The binding site on this glutathione-specific gamma-glutamylcyclotransferase from Gammaproteobacteria posed a problem of mixed chemistry. Its largely helical surface set a few nonpolar side chains among many acids and arginines, so a binder had to cover greasy patches while leaving the nearby charges paired or in water. The starting design was a 69-residue minibinder, and each mutant was compared with the template, the best design up to that point. All structures and binding outcomes here were computed rather than measured.

Target sequence: MRNSDTVWVFGYGSLMWRPDFKYLNSGQASINGWSRRFWQGSTDHRGVPGAPGRVVTLVETPDACCGGMAYEIDRKVAVKAFGELDRREIQGYQRQTVQIQMGNRAINDGVVYMAMENNSHYLGDCGLPDIAVQIAQAAGPSGSNWDYVRRLGEALRDLDIVDEHVFEVEVQVARLVRARYSERD

Starting binder: MRGVSIAPTKDPDGNTVVDLIWRYNPEYEEAVKRIAAKILKDFPNAKIEIFIEEDESGQKYISLQVIFK

Structure prediction before any mutation:
Amino acid sequence: MRNSDTVWVFGYGSLMWRPDFKYLNSGQASINGWSRRFWQGSTDHRGVPGAPGRVVTLVETPDACCGGMAYEIDRKVAVKAFGELDRREIQGYQRQTVQIQMGNRAINDGVVYMAMENNSHYLGDCGLPDIAVQIAQAAGPSGSNWDYVRRLGEALRDLDIVDEHVFEVEVQVARLVRARYSERD
Amino acid sequence: MRGVSIAPTKDPDGNTVVDLIWRYNPEYEEAVKRIAAKILKDFPNAKIEIFIEEDESGQKYISLQVIFK
Repeated sequence: MRNSDTVWVFGYGSLMWRPDFKYLNSGQASINGWSRRFWQGSTDHRGVPGAPGRVVTLVETPDACCGGMAYEIDRKVAVKAFGELDRREIQGYQRQTVQIQMGNRAINDGVVYMAMENNSHYLGDCGLPDIAVQIAQAAGPSGSNWDYVRRLGEALRDLDIVDEHVFEVEVQVARLVRARYSERD
Repeated sequence: MRGVSIAPTKDPDGNTVVDLIWRYNPEYEEAVKRIAAKILKDFPNAKIEIFIEEDESGQKYISLQVIFK
């Protein structure tokens, strides 16, 4: 019998490298019918008001599969960790129920936080080069928007998850980011 | 080498070079080619190389090198 005192949460963005909560179990997972896109604005972590960064959300894509991490969390811990987001829909993210795939197992009542298209921080698709320019220029309290992209790309590669959109963004932002060339400058 | 993102460098001609490296997986070969094609669509003058390398332990990697001219 499954423990009804827990909840499974699907992480596809910062939760892939910074699950700032206690969890009971974790594992590589996926959700069908969704694509990861740098189409959500960030004015509180990876940007500031008036100069937003870009972070990932999920876009409904019937034939797609989004890879990530799933975390089994004690329900009381989950309420504490996600309660403010649940009550205020902060930065446009809303709780949704999804089926999480973990190997041969399906979790039918999984939870994911996604920023729906009609939220006030939704920026949408302005083309990859322009998305990369915005990311290269943005920073907020959690660090540069480049740091977010780099960490997401690294997490995906560590898990052998293919996400061409993220890797394209990573290449184009890396082109623009001022790097240390101490060996050859 | 945990999903390494190599910091951008300059070649001798001053071009920006970006390298991405993944652990080798046959599915990654086609994904890397598709990434390369999309980059060339946005940057037709870029030079792109895709190659497979092996480290001292025998672990294979696939690399994407993009030179932005």

## Mutant 1: Lys38Arg

Given Lys38Arg, predicted binding to the target rose. On the binder's first helix, Lys38 had formed a salt bridge with target Glu164 and rested against Glu168. Arg38 formed salt bridges with both, probably because its broad guanidinium group could span neighboring carboxylates. Binder Ile35 also gained contact with target Glu168. This mutant became the template.

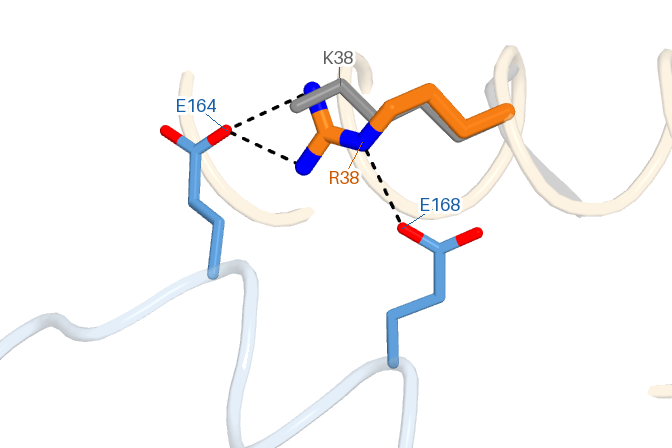
Lys38Arg beside target Glu164 and Glu168, with the old side chain gray, the new one orange and target residues blue. The close-ups each come from a single predicted structure, whose polar contacts are dashed; only those that persist from model to model count as bonds in the text.

## Mutant 2: Pro8Val/Phe43Tyr

Pro8Val/Phe43Tyr greatly weakened the modelled interaction. Both were binder loop residues: Pro8 had touched target Ala174, and Phe43 had lain against target Gln172 and Arg175. The mutant could not be placed reliably on the target. Losing proline's rigidity or adding a hydroxyl to the ring could have been responsible, but the two were not separated.

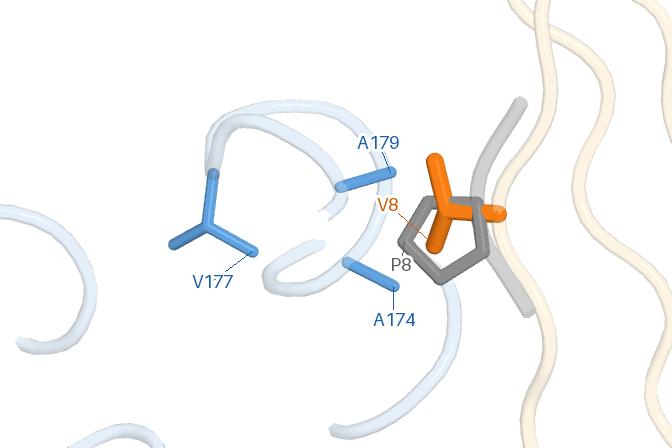
Pro8Val laid onto the template's pose, with target Ala174, Val177 and Ala179.

## Mutant 3: Phe43Val

Phe43Val appeared to impair predicted binding severely, and left no dependable bound arrangement. This time the change at binder position 43 stood alone. A flat ring can cover the long side chains of target Gln172 and Arg175, whereas short, branched valine presumably could not reach them.

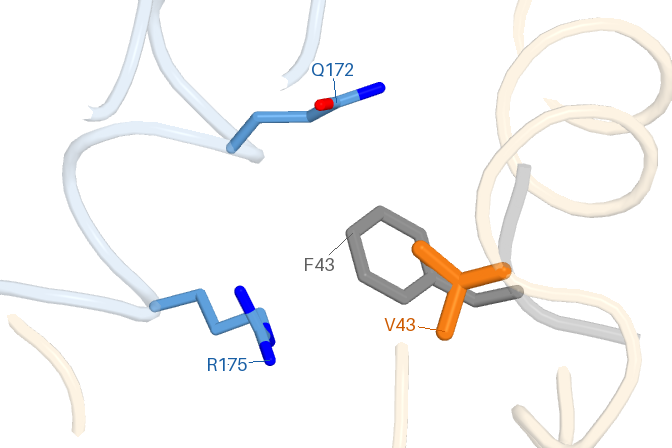
Phe43Val superimposed on the template's pose, with target Gln172 and Arg175.

## Mutant 4: Arg23Val/Ala31Asp

Computed binding by Arg23Val/Ala31Asp trailed the template's by far, and its placement was uncertain. Arg23, on the binder's second strand, had hydrogen-bonded to the backbone of target Asp158 and paired with Asp160, neither of which a valine side chain can do. Binder Ala31 had sat against target Glu164, where aspartate would bring like charges together. Either mutation might have accounted for the loss.

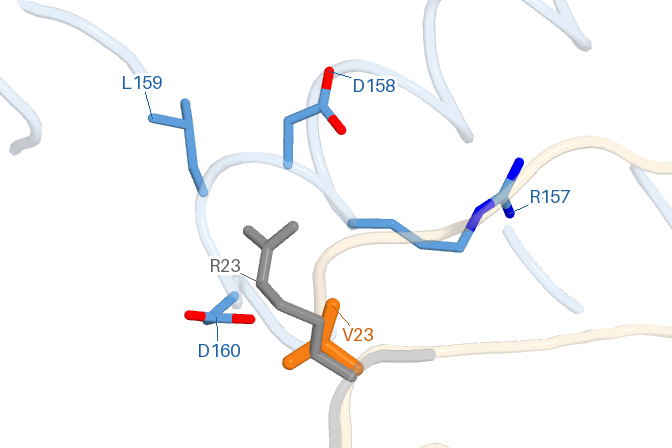
Arg23Val laid onto the template's pose, with target Arg157, Asp158, Leu159 and Asp160.

## Mutant 5: Asp13Glu

Asp13Glu was likely a large setback for predicted binding. This binder loop position made no lasting contact with the target as either residue, and the charge was unchanged. The contacts did not explain the result.

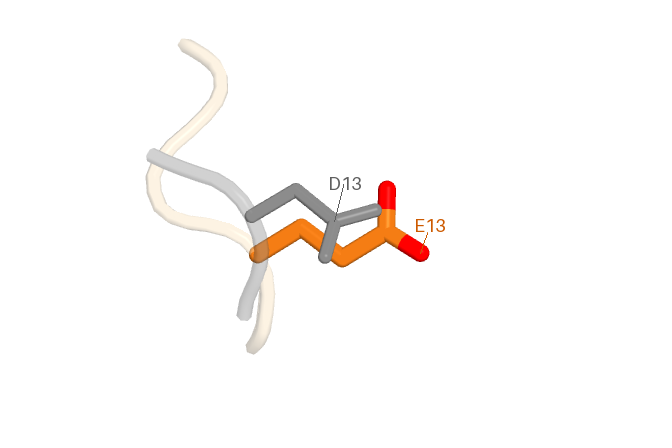
Asp13Glu, with no target residue close enough to be drawn.

## Mutant 6: Ile39Gly/Phe43Ala

With Ile39Gly/Phe43Ala, expected binding dropped steeply and no convincing complex emerged. Binder Ile39 had reached from the first helix to target Val171, close to where Phe43 met target Gln172 and Arg175. Both mutations stripped away nonpolar surface, and glycine may also have loosened the helix. Since shortening Phe43 alone had already been costly, the share due to Gly39 was unknown.

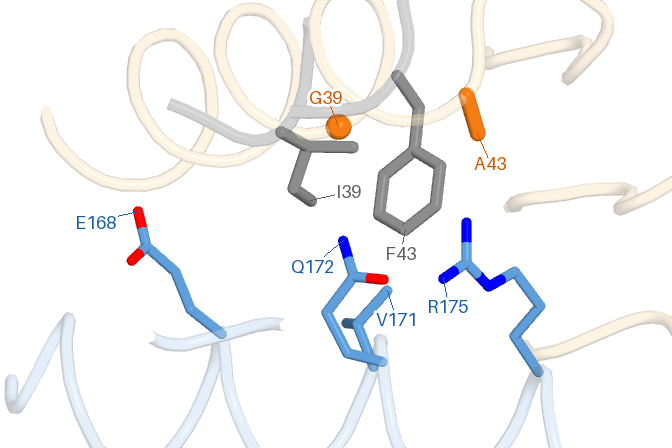
Ile39Gly/Phe43Ala with target Glu168, Val171, Gln172 and Arg175.

## Mutant 7: Trp22Ala

The main finding for Trp22Ala was a much weaker predicted interaction. From the binder's second strand, Trp22 had leaned on target Arg157 and Phe167. An indole suits both an arginine and another aromatic ring, and a methyl group could hardly replace it, which plausibly explained why the mutant had no trustworthy binding mode.

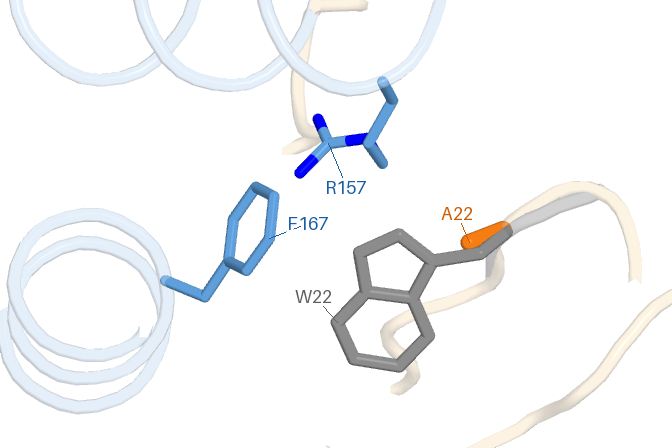
Trp22Ala superimposed on the template's pose, with target Arg157 and Phe167.

## Mutant 8: Arg2Asn/Phe68Glu

Arg2Asn/Phe68Glu seemed to damage modelled binding badly, leaving the binder's position unresolved. Binder Arg2, in a loop, had formed a salt bridge with target Asp158, and Phe68, on the fourth strand, had covered target Val171 and Arg175. Asparagine removed the positive charge. Glutamate could in principle pair with Arg175, but would be a poor neighbor for Val171. Neither mutation was tested alone.

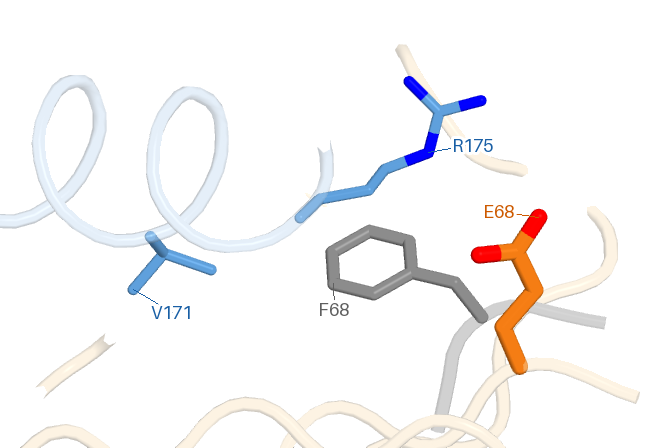
Phe68Glu laid onto the template's pose, with target Val171 and Arg175.

## Mutant 9: Val18Phe

Predicted binding by Val18Phe fell far short of the template's. Val18, on the binder's second strand, had fitted against target Val171 and Ala174, while the mutant found no reliable fit. Both side chains are nonpolar, so size was the likely problem: the ring probably crowded a closely packed spot.

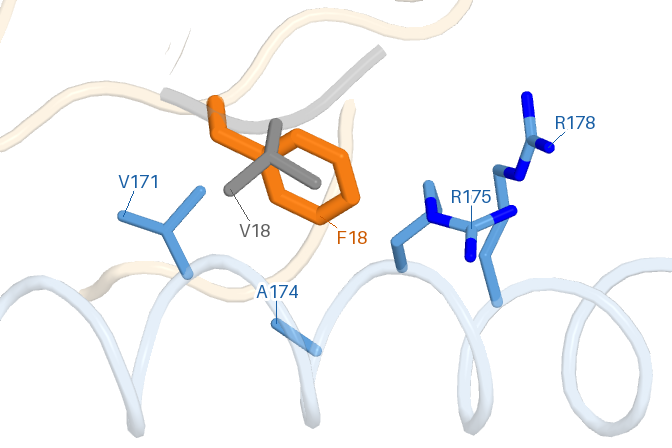
Val18Phe with target Val171, Ala174, Arg175 and Arg178.

## Mutant 10: Ile6Lys

Ile6Lys was likely a wash for computed binding. Neither residue in this binder loop engaged the target consistently, so the new charge may simply have stayed in water. Binder Thr16 lost contact with target Arg175 at no evident cost. The template was retained.

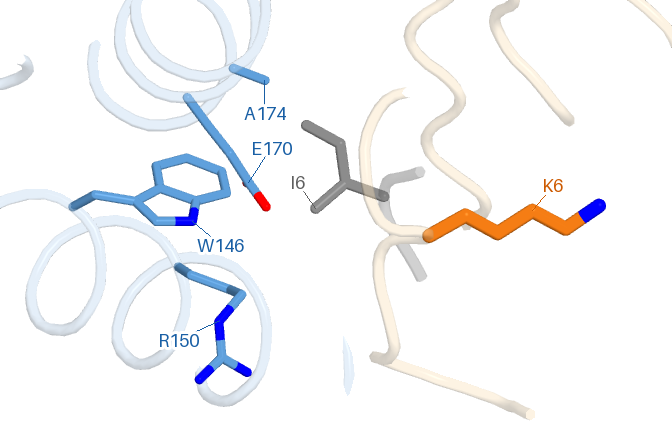
Ile6Lys with target Trp146, Arg150, Glu170 and Ala174.

## Mutant 11: Leu64Tyr

Under Leu64Tyr, predicted binding dropped. Leu64, on the binder's fourth strand, had only grazed target Val171, whereas Tyr64 pressed against it. Closer contact thus did not mean a better design. The larger ring or its hydroxyl may have been hard to accommodate among the nonpolar residues already there.

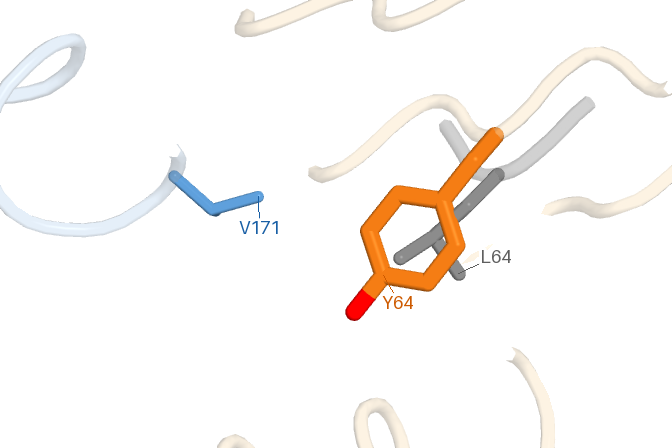
Leu64Tyr beside target Val171.

## Mutant 12: Val4Asn/Ile39Leu

Val4Asn/Ile39Leu strengthened the modelled interaction. Binder Leu39 kept isoleucine's contact with target Val171 and also reached Gln172. In the binder's opening loop, Val4 had brushed target Arg157, while Asn4 had no regular partner. Elsewhere, binder Pro8 left target Ala174, but binder Thr9 settled against target Arg178 and the backbone of binder Val17 hydrogen-bonded to that arginine. Leucine may have fitted better and suited the helix, though neither mutation could be credited alone. Both were carried into the new template.

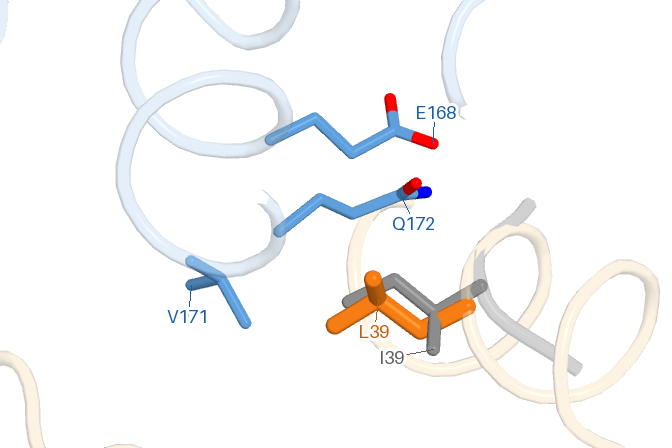
Ile39Leu with target Glu168, Val171 and Gln172.

## Mutant 13: Met1Asn

Met1Asn appeared to impair predicted binding greatly. Neither version of the binder's first residue held a contact with the target, yet the binder shifted. Its Thr9 and Val17 lost their links to target Arg178, and its Thr16 parted from target Arg175. Those losses may have underlain the decline, but why a terminal change caused them was unclear.

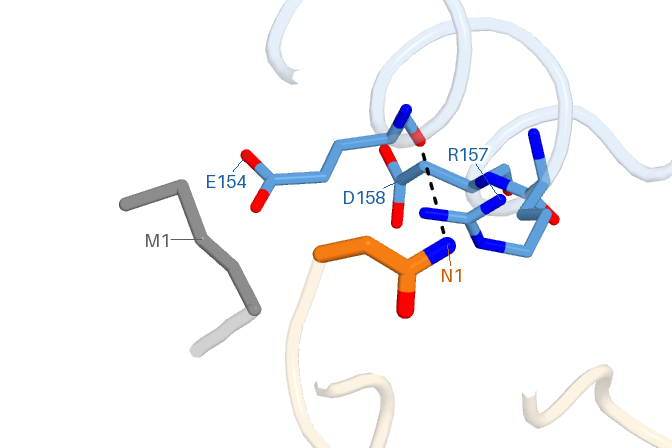
Met1Asn with target Glu154, Arg157 and Asp158.

## Mutant 14: Tyr28Met

Computed binding by Tyr28Met surpassed that of the template. On the binder's first helix, Tyr28 had hydrogen-bonded to the backbone of target Asp160 and lain against Asp160 and Val162. Met28 gave up Asp160, kept Val162 and reached target Phe167, which binder Leu20 ceased to touch. A flexible nonpolar chain apparently suited this patch well enough to outweigh the lost hydrogen bond. This mutant became the template.

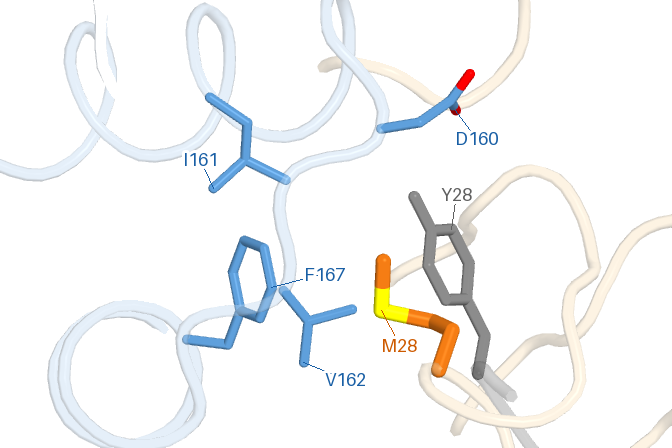
Tyr28Met with target Asp160, Ile161, Val162 and Phe167.

## Mutant 15: Thr9Ser/Thr16Val

Thr9Ser/Thr16Val probably made no difference to predicted binding. On the binder's first strand, Ser9 skimmed target Arg178 as Thr9 had. On the second, Val16 kept threonine's contacts with target Arg175 and Arg178 and added Ala179. Both replacements resembled threonine, which may explain the tolerance. Neither was kept.

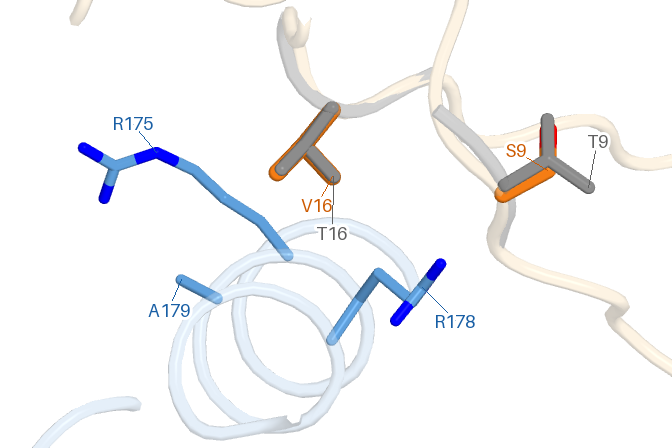
Thr9Ser/Thr16Val with target Arg175, Arg178 and Ala179.

## Mutant 16: Lys10Leu/Ile67Val

Given Lys10Leu/Ile67Val, expected binding stayed level. Lys10, on the binder's first strand, had made only glancing contact with target Arg178 and Ser182, which Leu10 did not maintain. Binder position 67, on the fourth strand, had no persistent target contact before or after. Both seemed peripheral, and the template stood.

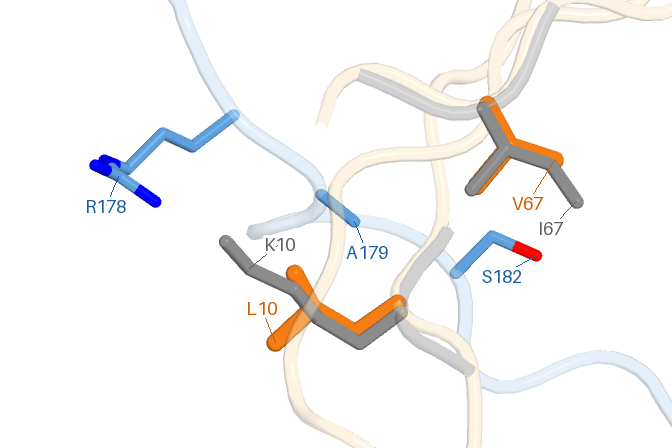
Lys10Leu/Ile67Val with target Arg178, Ala179 and Ser182.

## What the predictions favored

The best design was mutant 14, carrying Val4Asn/Tyr28Met/Lys38Arg/Ile39Leu. It was predicted to bind far better than the starting design, with a confidently modelled interface.

Final binder: MRGNSIAPTKDPDGNTVVDLIWRYNPEMEEAVKRIAARLLKDFPNAKIEIFIEEDESGQKYISLQVIFK

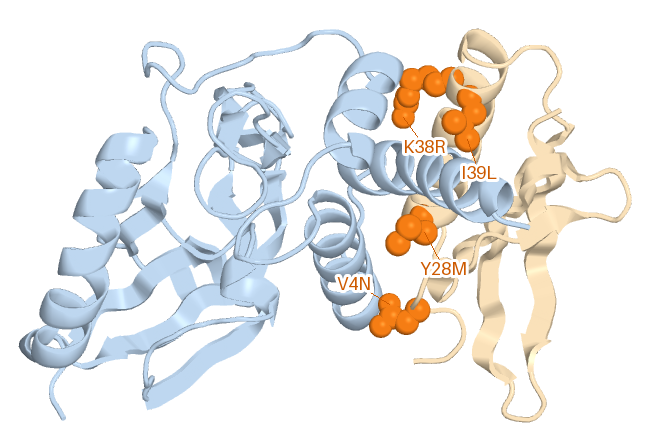
The whole final complex, with the target pale blue, the binder pale orange and side chains that differ from the start as orange spheres.

The predictions favored a closely fitted nonpolar center. Binder Val18, Leu20, Leu39 and Phe68 surrounded target Val171, with a compact side chain preferred at 18. Large rings were favored at binder 22, against target Arg157 and Phe167, and at 43, against target Gln172 and Arg175. Methionine at binder 28 suited target Val162 and Phe167 better than tyrosine did.

Around that center, the favored design met the target's acids with positive charges: binder Arg23 with Asp160, Arg34 with Glu164, and Arg38 with both Glu164 and Glu168. Arginine was preferred to lysine at 38.

The predictions argued against shrinking binder Trp22 or Phe43 and against aromatic bulk at 18 or 64. Acids at binder 31 and 68 were suspect, although tested only alongside other mutations. Changes at binder 1 and 13 were also heavily penalized, so a residue without a target contact could not be assumed free to vary.